Biochemist: The target is a MarR family DNA-binding transcriptional regulator from Pseudomonadota: MNNKQSSLAITLVSEILATDQLLRNKLTRILPAGMEISHFSVLTHLAYTNSEKTPAQLAKVFHVTKGAMTNTLNKLEWAGYVHIRPDWDDARRKMVAISPAGRQARDAALSAIEPIIRTLVDEKGADDIRAAIPVLREMRLKLESGE
The starting antibody Fv is: VH: EVQLQESGPSLVKPSQTLSLTCSVTGDSITSYALSWIRKFPGNKLEYMGYINAQGKAHYHPSLKSRISITRDTSKNQHYLQLSSVTTEDTATYYCANFFDMYWGEGTLVTVSA VL: DIVLTQSPATLSVTPGDSVSLSCRASQSVGSDVHWYQQKSHESPRLLIKYASQLASGIPSRFSGSGSGTDFTLSINSVETEDFGMYFCQQNYDRILTFGGGTKLEIK

Folding the sequences together gives this model.
């Protein structure tokens, strides 16, 4: 990689890191009271897949330790947003499903977020965003394979 | 914007039941778990219990025999009942979101003869 | 119950001073400690969540640190509106508990 390509790559990574931090700060202010980004992310995944998951499966999806995911899931269960039950085939294993209240809370959070996301994508920028997505996806896949 | 407001009698006699209402505006109570917390004279805060977003209540063990937390989703209200009160139950009572992001204004309840 | 011990009980300072308030847990609570401010005749207000995350709308002069059993709330250059009570709270356990509080008062 020559010096121009290295400078461009450093610039791209700097923009990714800055954008991630700004987005997280904004989403934190917008999410309903008592909902952290990690809570919303887990509920969104469970609502989308509409299936039961183990804490280990969820930890893998979100690239966190099983201990960290178990802590998040306990707080979601205490709030009534998920149901956690022993696996019928192996009581040492837990199965997690979104509750009706969890689905309602996730839908409310999404409704609060959507106007903000819409302002990031206007008609003039849509083609540029469409061109950028494959680039970011390829970078993500390379980072996942190099673990 | 979610707002919480406690209401109920400010004076209760010993051995009676303390009953408070938490009125919620700006969101549905079916989306939130809600706690009851009290502040004693001398600035000690005590978590009393909560009702989760599915409507199931959980109580501090020291109060479990005397406390009831319920809700009415059609009125968008939560309720606290504390039976057999003594002067030691004199406190400012708050309702708050379970993760305590939003607190009500609080209501002082004095228990005296 | 997890006991949270706050020290000092009272802290007298002049506006402009920088201060640190301590919260110690009776067992490890990870980073599940949160800080609240309560001014006279007001409801508690969340300042710091999960040990170090500044809550929305809170001035940057407030910061938090710690994990496990020892936690600190720091106020850089105290302003007159900062005087009041400060409480730590843990949600590591479903039975939530509060510290005894630190009163920040004008010298």
């Amino acid at each position: 990689m020559n010096n121009k390509q290295s400078s461009l790559a450093i610039t791209l990574v700097s923009e990714i890191l800055a954008t991630d931090q700004l987005l997280r700060n904004k989403l934190t202010r917008i999410l309903p009271a008592g909902m952290e980004i990690s809570h919303f992310s887990v509920l969104t995944h469970l609502a989308y897949t509409n299936s039961e998951k183990t804490p280990a499966q969820l930890a893998k999806v979100f690239h966190v330790t099983k201990g960290a995911m178990t802590n998040t899931l306990n707080k979601l269960e205490w709030a009534g947003y998920v149901h956690i039950r022993p696996d019928w085939d192996d009581a040492r294993r837990k199965m997690v499903a979104i509750s009706p209240a969890g689905r309602q809370a996730r839908d409310a959070a999404l409704s609060a977020i959507e106007p903000i996301i819409r302002t990031l994508v206007d008609e003039k920028g849509a083609d540029d965003i469409r061109a950028a997505i494959p680039v970011l996806r390829e970078m993500r896949l390379k980072l996942e394979s190099g673990e | 914007e979610v707002q919480l407001q406690e209401s109920g009698p400010s004076l209760v006699k010993p051995s009676q039941t303390l009953s408070l209402t938490c009125s919620v505006t700006g969101d549905s109570i079916t989306s939130y778990a809600l706690s009851w917390i009290r502040k004693f004279p001398g600035n000690k805060l005590e978590y009393m219990g909560y009702i989760n977003a599915q409507g199931k209540a959980h109580y501090h063990p020291s109060l479990k025999s005397r406390i009831s937390i319920t809700r009415d989703t059609s009125k968008n209200q939560h309720y606290l009942q504390l039976s057999s009160v003594t002067t030691e139950d004199t406190a400012t009572y708050y309702c708050a979101n379970f993760f305590d992001m939003y607190w009500g204004e609080g209501t002082l309840v004095t228990v005296s003869a | 119950d997890i006991v949270l011990t706050q020290s000092p009980a009272t802290l007298s300072v002049t506006p402009g001073d920088s201060v640190s308030l301590s919260c110690r847990a009776s067992q490890s609570v990870g980073s599940d400690v949160h800080w609240y401010q309560q001014k006279s005749h007001e409801s508690p207000r969340l300042l710091i969540k999960y040990a170090s995350q500044l809550a929305s709308g809170i001035p940057s002069r407030f910061s938090g640190s710690g994990s496990g059993t020892d936690f600190t709330l720091s106020i850089n250059s105290v302003e007159t509106e900062d005087f009041g009570m400060y409480f730590c709270q843990q949600n590591y356990d479903r039975i939530l508990t509060f510290g005894g509080g630190t009163k920040l008062e004008i010298k």
Where do they meet?

Structural biologist: Mainly around the target's helical Lys75, Glu77, Trp78 and Ala79, and loop residues Ala33, Glu36, Gly80 and Tyr81. H: and L: mark the antibody's heavy and light chains, numbered sequentially; unprefixed residues are the target's. All structures and outcomes here are computed, with no measurements behind them.

Biochemist: Take H:Asn97Tyr with L:Asn91Asp. H:Asn97 grazes Ala33 and Gly34; L:Asn91 grazes Lys75 and Trp78. Would dropping this mutant mean missing a better binder?

Structural biologist: No, predicted binding falls sharply, and no reliable pose emerges. Added bulk or added charge could be responsible.

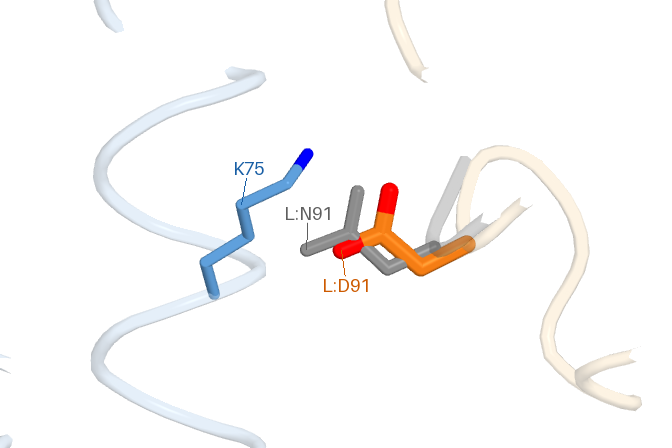
L:Asn91Asp overlaid on the baseline pose near Lys75, with the old side chain gray, the new orange and target residues blue. Throughout, dashed lines are the polar contacts of just the one model drawn; the discussion ignores those that don't recur across predictions.

Biochemist: H:Tyr50 rests against Trp78 and hydrogen-bonds to its backbone, while L:Asp32 forms a salt bridge with Lys75. Assume H:Tyr50Trp and L:Asp32Leu. Is binding predicted to drop?

Structural biologist: Yes, steeply, with no dependable pose. Tryptophan lacks the hydroxyl and leucine the charge, so either loss might explain it.

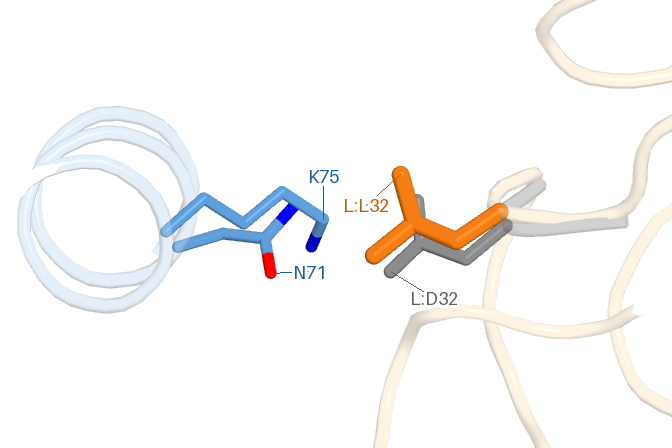
L:Asp32Leu overlaid on the baseline pose near Asn71 and Lys75.

Biochemist: Which way, if any, would L:Asn91Ser move binding, given asparagine's light contact with Lys75 and Trp78?

Structural biologist: Far downward in the prediction, which cannot place the antibody confidently. A shorter polar side chain apparently cannot substitute.

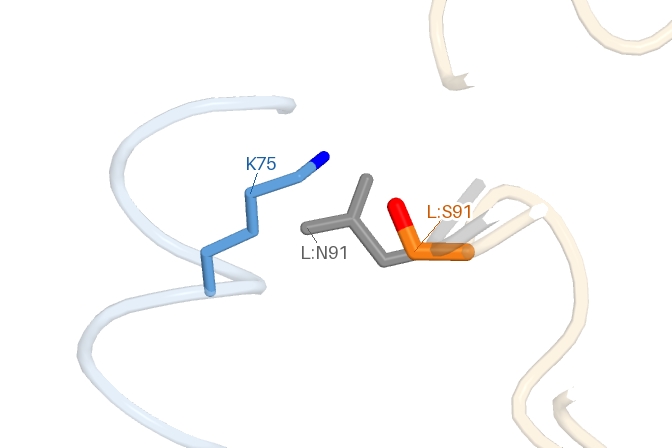
L:Asn91Ser overlaid on the baseline pose near Lys75.

Biochemist: And L:Asn91Ala, at the same spot? Should it stay on the panel?

Structural biologist: No, expected binding is much weaker, again without a trustworthy pose. Asparagine's sparse contacts don't explain this sensitivity; perhaps its amide helps shape the loop.

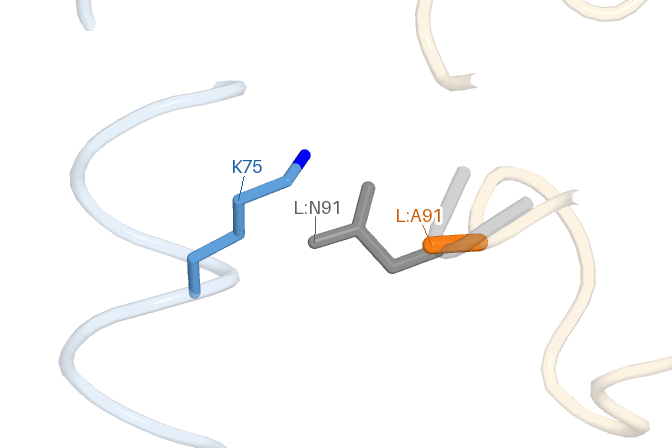
L:Asn91Ala overlaid on the baseline pose near Lys75.

Biochemist: Suppose we combine H:Asn97Glu, beside Ala33 and Gly34, with L:Ser56Ala, where serine lies against Arg29. Does predicted binding drop?

Structural biologist: No, it stays about level, so the baseline stands. H:Glu97 makes no stable contact and L:Ala56 only brushes Arg29. Packing also disappears between H:Tyr32 and Ala33, H:Phe99 and His39, and L:Lys49 and Glu36, suggesting these contacts are dispensable.

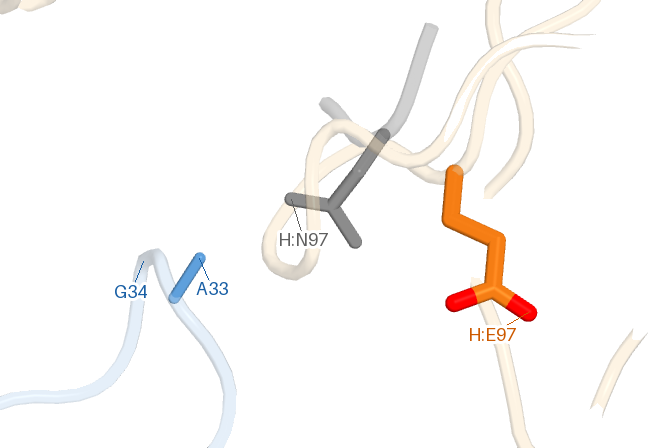
H:Asn97Glu near Ala33 and Gly34.

Biochemist: H:Ala53 shares a backbone hydrogen bond with Ala79 and leans on Tyr81. Where would H:Ala53Gly take binding?

Structural biologist: Sharply down, by prediction, with no convincing pose. Glycine removes the methyl against Tyr81 and probably loosens the backbone that bonds to Ala79.

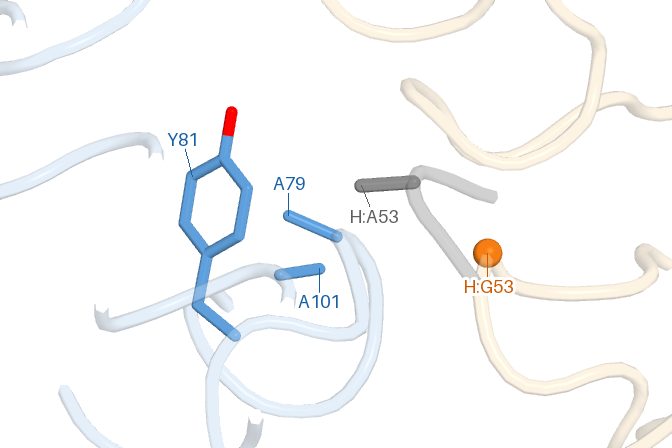
H:Ala53Gly near Ala79, Tyr81 and Ala101.

Biochemist: L:Asp93 hardly touches Trp78. If I skip L:Asp93Lys, do I miss a better binder?

Structural biologist: Yes, predicted binding improves, and this becomes the baseline. The lysine also just skims Trp78, but L:Asp32 gains a hydrogen bond to Asn71, and L:Asn91 a backbone one to Lys75. The benefit looks indirect, perhaps through the charge reversal settling the loop.

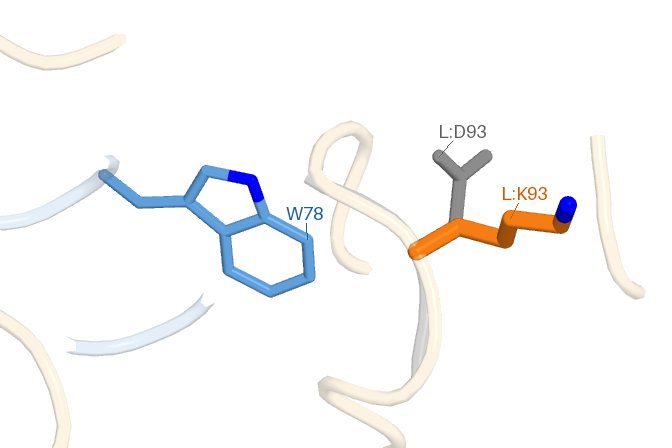
L:Asp93Lys near Trp78.

Biochemist: H:Gln54 now contacts Gly80, Ser99 and Ala101, hydrogen-bonding to the Ala101 backbone. Is H:Gln54Ser expected to weaken binding?

Structural biologist: No, it is predicted to hold roughly steady. Serine hydrogen-bonds to the Gly80 backbone instead, which may compensate. The baseline keeps glutamine.

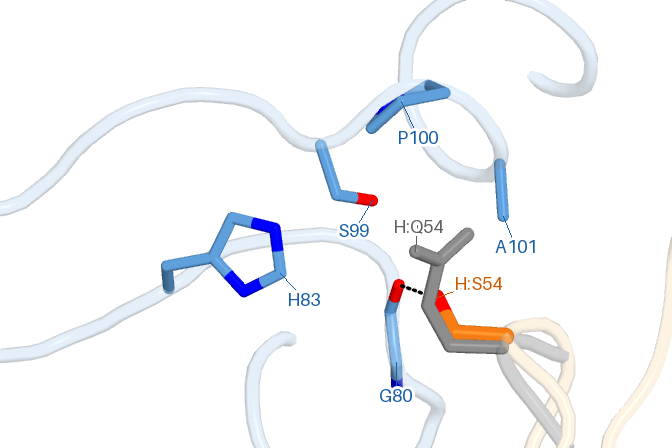
H:Gln54Ser near Gly80, His83, Ser99, Pro100 and Ala101.

Biochemist: L:Tyr92 only brushes Trp78. In what direction would L:Tyr92Lys move things?

Structural biologist: Neither, appreciably, in the model, so tyrosine stays. Lysine grazes Asn71 and Trp78, probably too lightly to matter.

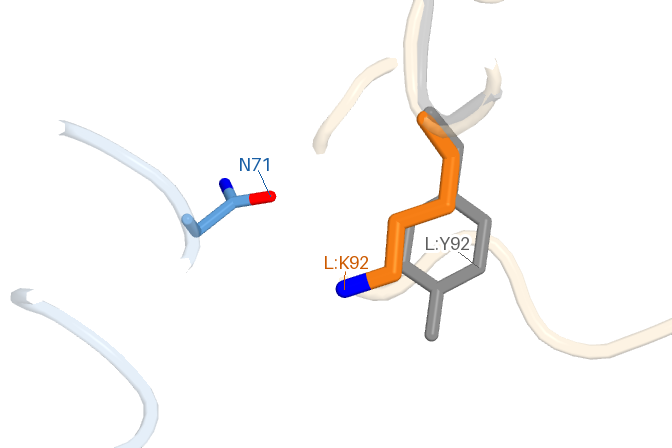
L:Tyr92Lys near Asn71.

Biochemist: H:Asp100 sits against Ala33. Would leaving out H:Asp100Leu cost us a better binder?

Structural biologist: No, predicted binding is about the same, and the baseline remains. Leucine finds no lasting contact. H:Asn97 gains a hydrogen bond to the Ala33 backbone and L:Ser56 one to Arg29, while L:Asn91 packs against Lys75 and H:Phe99 stops doing so. These shifts may cancel.

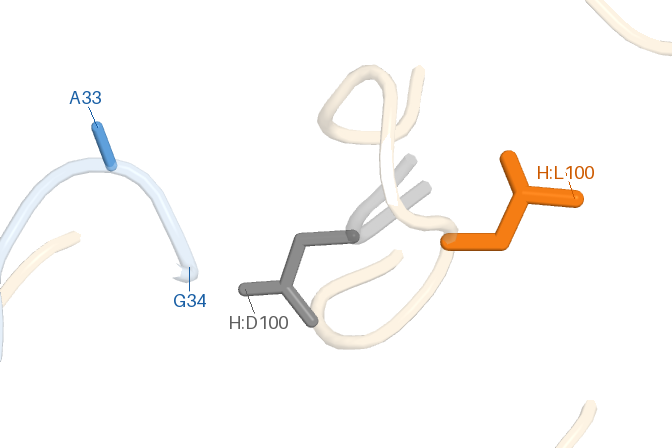
H:Asp100Leu near Ala33 and Gly34.

Biochemist: Back to the tyrosine skimming Trp78: assume L:Tyr92Phe. Does predicted binding fall?

Structural biologist: No, it stays about level, and we keep tyrosine. Like lysine, phenylalanine just brushes Asn71 and Trp78, so neither hydroxyl nor ring seems essential.

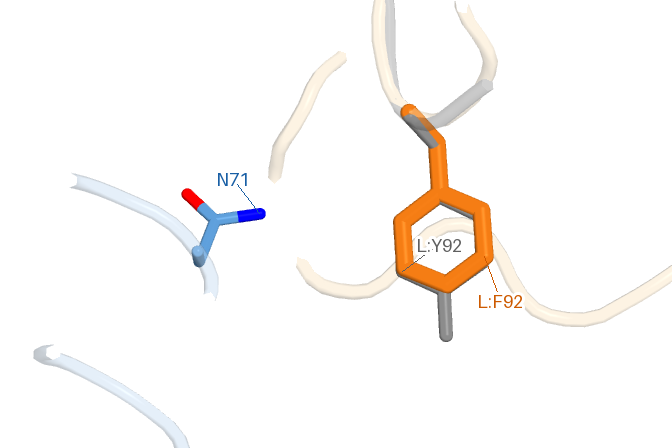
L:Tyr92Phe near Asn71.

Biochemist: In this baseline, H:Tyr32 lightly touches Tyr81. Which way would H:Tyr32Trp shift binding?

Structural biologist: Predicted binding hardly moves, so it isn't adopted. Tryptophan presses on Ala33, H:Ser31 gains packing with Gln104 and Ala105, and H:Asn97 hydrogen-bonds to the Ala33 backbone. Losing the H:Thr30 hydrogen bond to Gln104 may offset that.

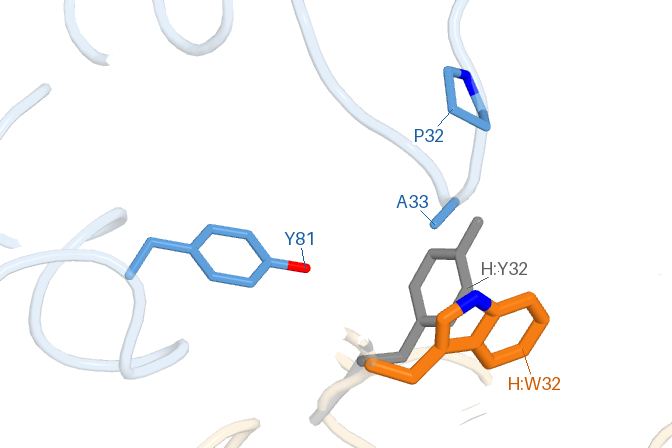
H:Tyr32Trp near Pro32, Ala33 and Tyr81.

Biochemist: Consider H:Ala53Gly, at the Ala79 and Tyr81 contact, with L:Arg94Pro. The arginine forms a salt bridge with Glu77 and lies against Trp78. Is the pair worth keeping?

Structural biologist: No, computed binding is far poorer, with no credible pose. Glycine alone did that earlier, so proline's own effect is unknown.

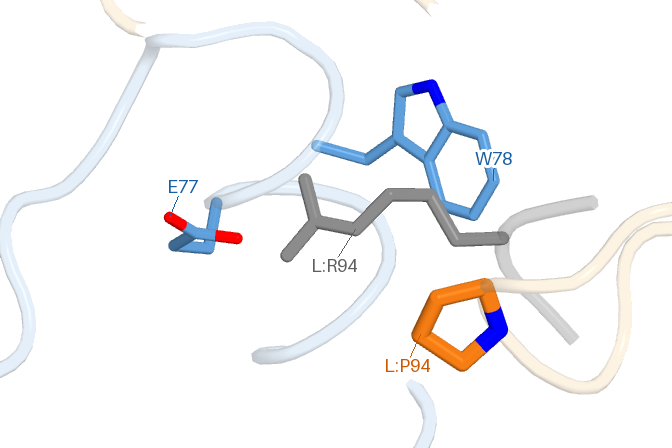
L:Arg94Pro near Glu77 and Trp78.

Biochemist: Assume L:Arg94Phe alone, at that Glu77 and Trp78 contact. Is a drop predicted?

Structural biologist: Yes, a clear one, so arginine stays. Phenylalanine still packs against Trp78 but cannot pair with Glu77, which suggests the salt bridge matters.

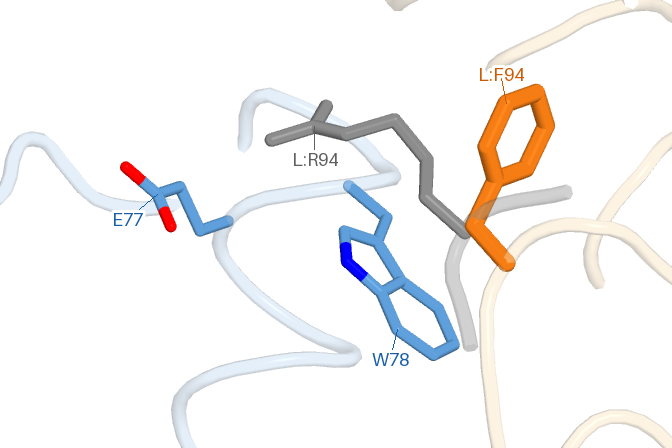
L:Arg94Phe near Glu77 and Trp78.

Biochemist: H:Ser31 hydrogen-bonds through its backbone to Tyr81, and H:Met101 has no consistent target contact. Where would H:Ser31Leu with H:Met101Gln take binding?

Structural biologist: Upward, by prediction, making this the baseline. Leucine keeps the backbone bond and adds packing against helical Gln104, Ala105 and Ala108, whose small alanines suit a larger nonpolar neighbor. Glutamine's amide hydrogen-bonds to Glu36. Either substitution, or both, could supply the gain.

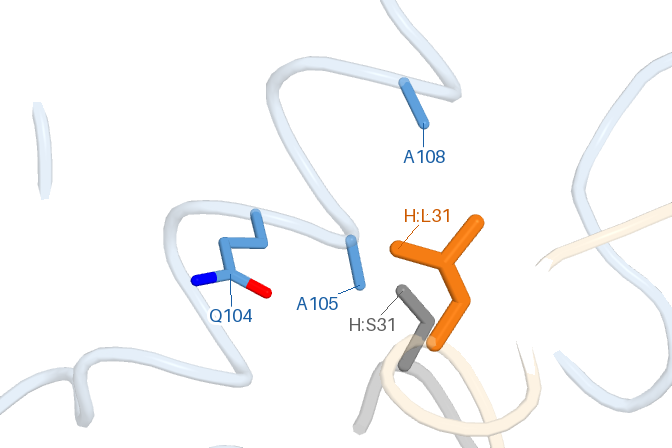
H:Ser31Leu near Gln104, Ala105 and Ala108.

Biochemist: Which design is best overall?

Structural biologist: The one carrying L:Asp93Lys, H:Ser31Leu and H:Met101Gln. It is predicted to bind better than the start, with moderate confidence in its interface. Its sequence is: VH: EVQLQESGPSLVKPSQTLSLTCSVTGDSITLYALSWIRKFPGNKLEYMGYINAQGKAHYHPSLKSRISITRDTSKNQHYLQLSSVTTEDTATYYCANFFDQYWGEGTLVTVSA VL: DIVLTQSPATLSVTPGDSVSLSCRASQSVGSDVHWYQQKSHESPRLLIKYASQLASGIPSRFSGSGSGTDFTLSINSVETEDFGMYFCQQNYKRILTFGGGTKLEIK

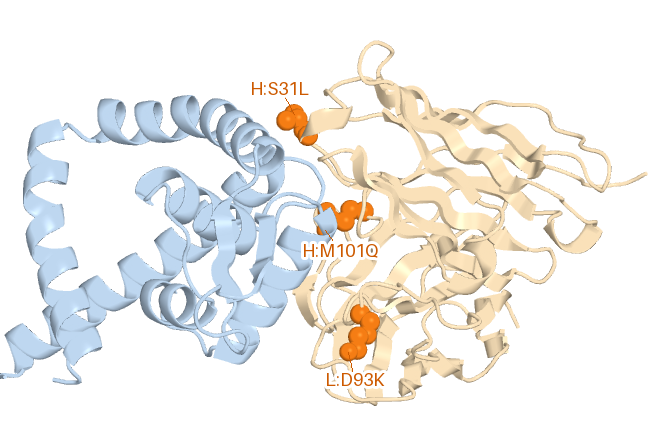
The final complex, target pale blue and binder pale orange, with side chains that differ from the start as orange spheres.

Biochemist: So what does this target want from a binder?

Structural biologist: The predictions favor aromatic packing around Trp78, from H:Tyr50, H:Phe98 and H:Phe99, surrounded by complementary charges: L:Arg94 for Glu77, L:Asp32 for Lys75 and L:Lys49 for Glu36. Among these, only the arginine is probed alone.

They also favor alanine at H:53 against Ala79 and Tyr81, asparagine at L:91, lysine over aspartate at L:93 and, as a pair, nonpolar leucine at H:31 with polar glutamine at H:101. H:32, H:54, H:100 and L:92 tolerate the substitutions tried, without clear predicted gain.

The models argue against glycine at H:53, shrinking L:Asn91, removing the charge at L:94, and replacing H:Tyr50 and L:Asp32 together.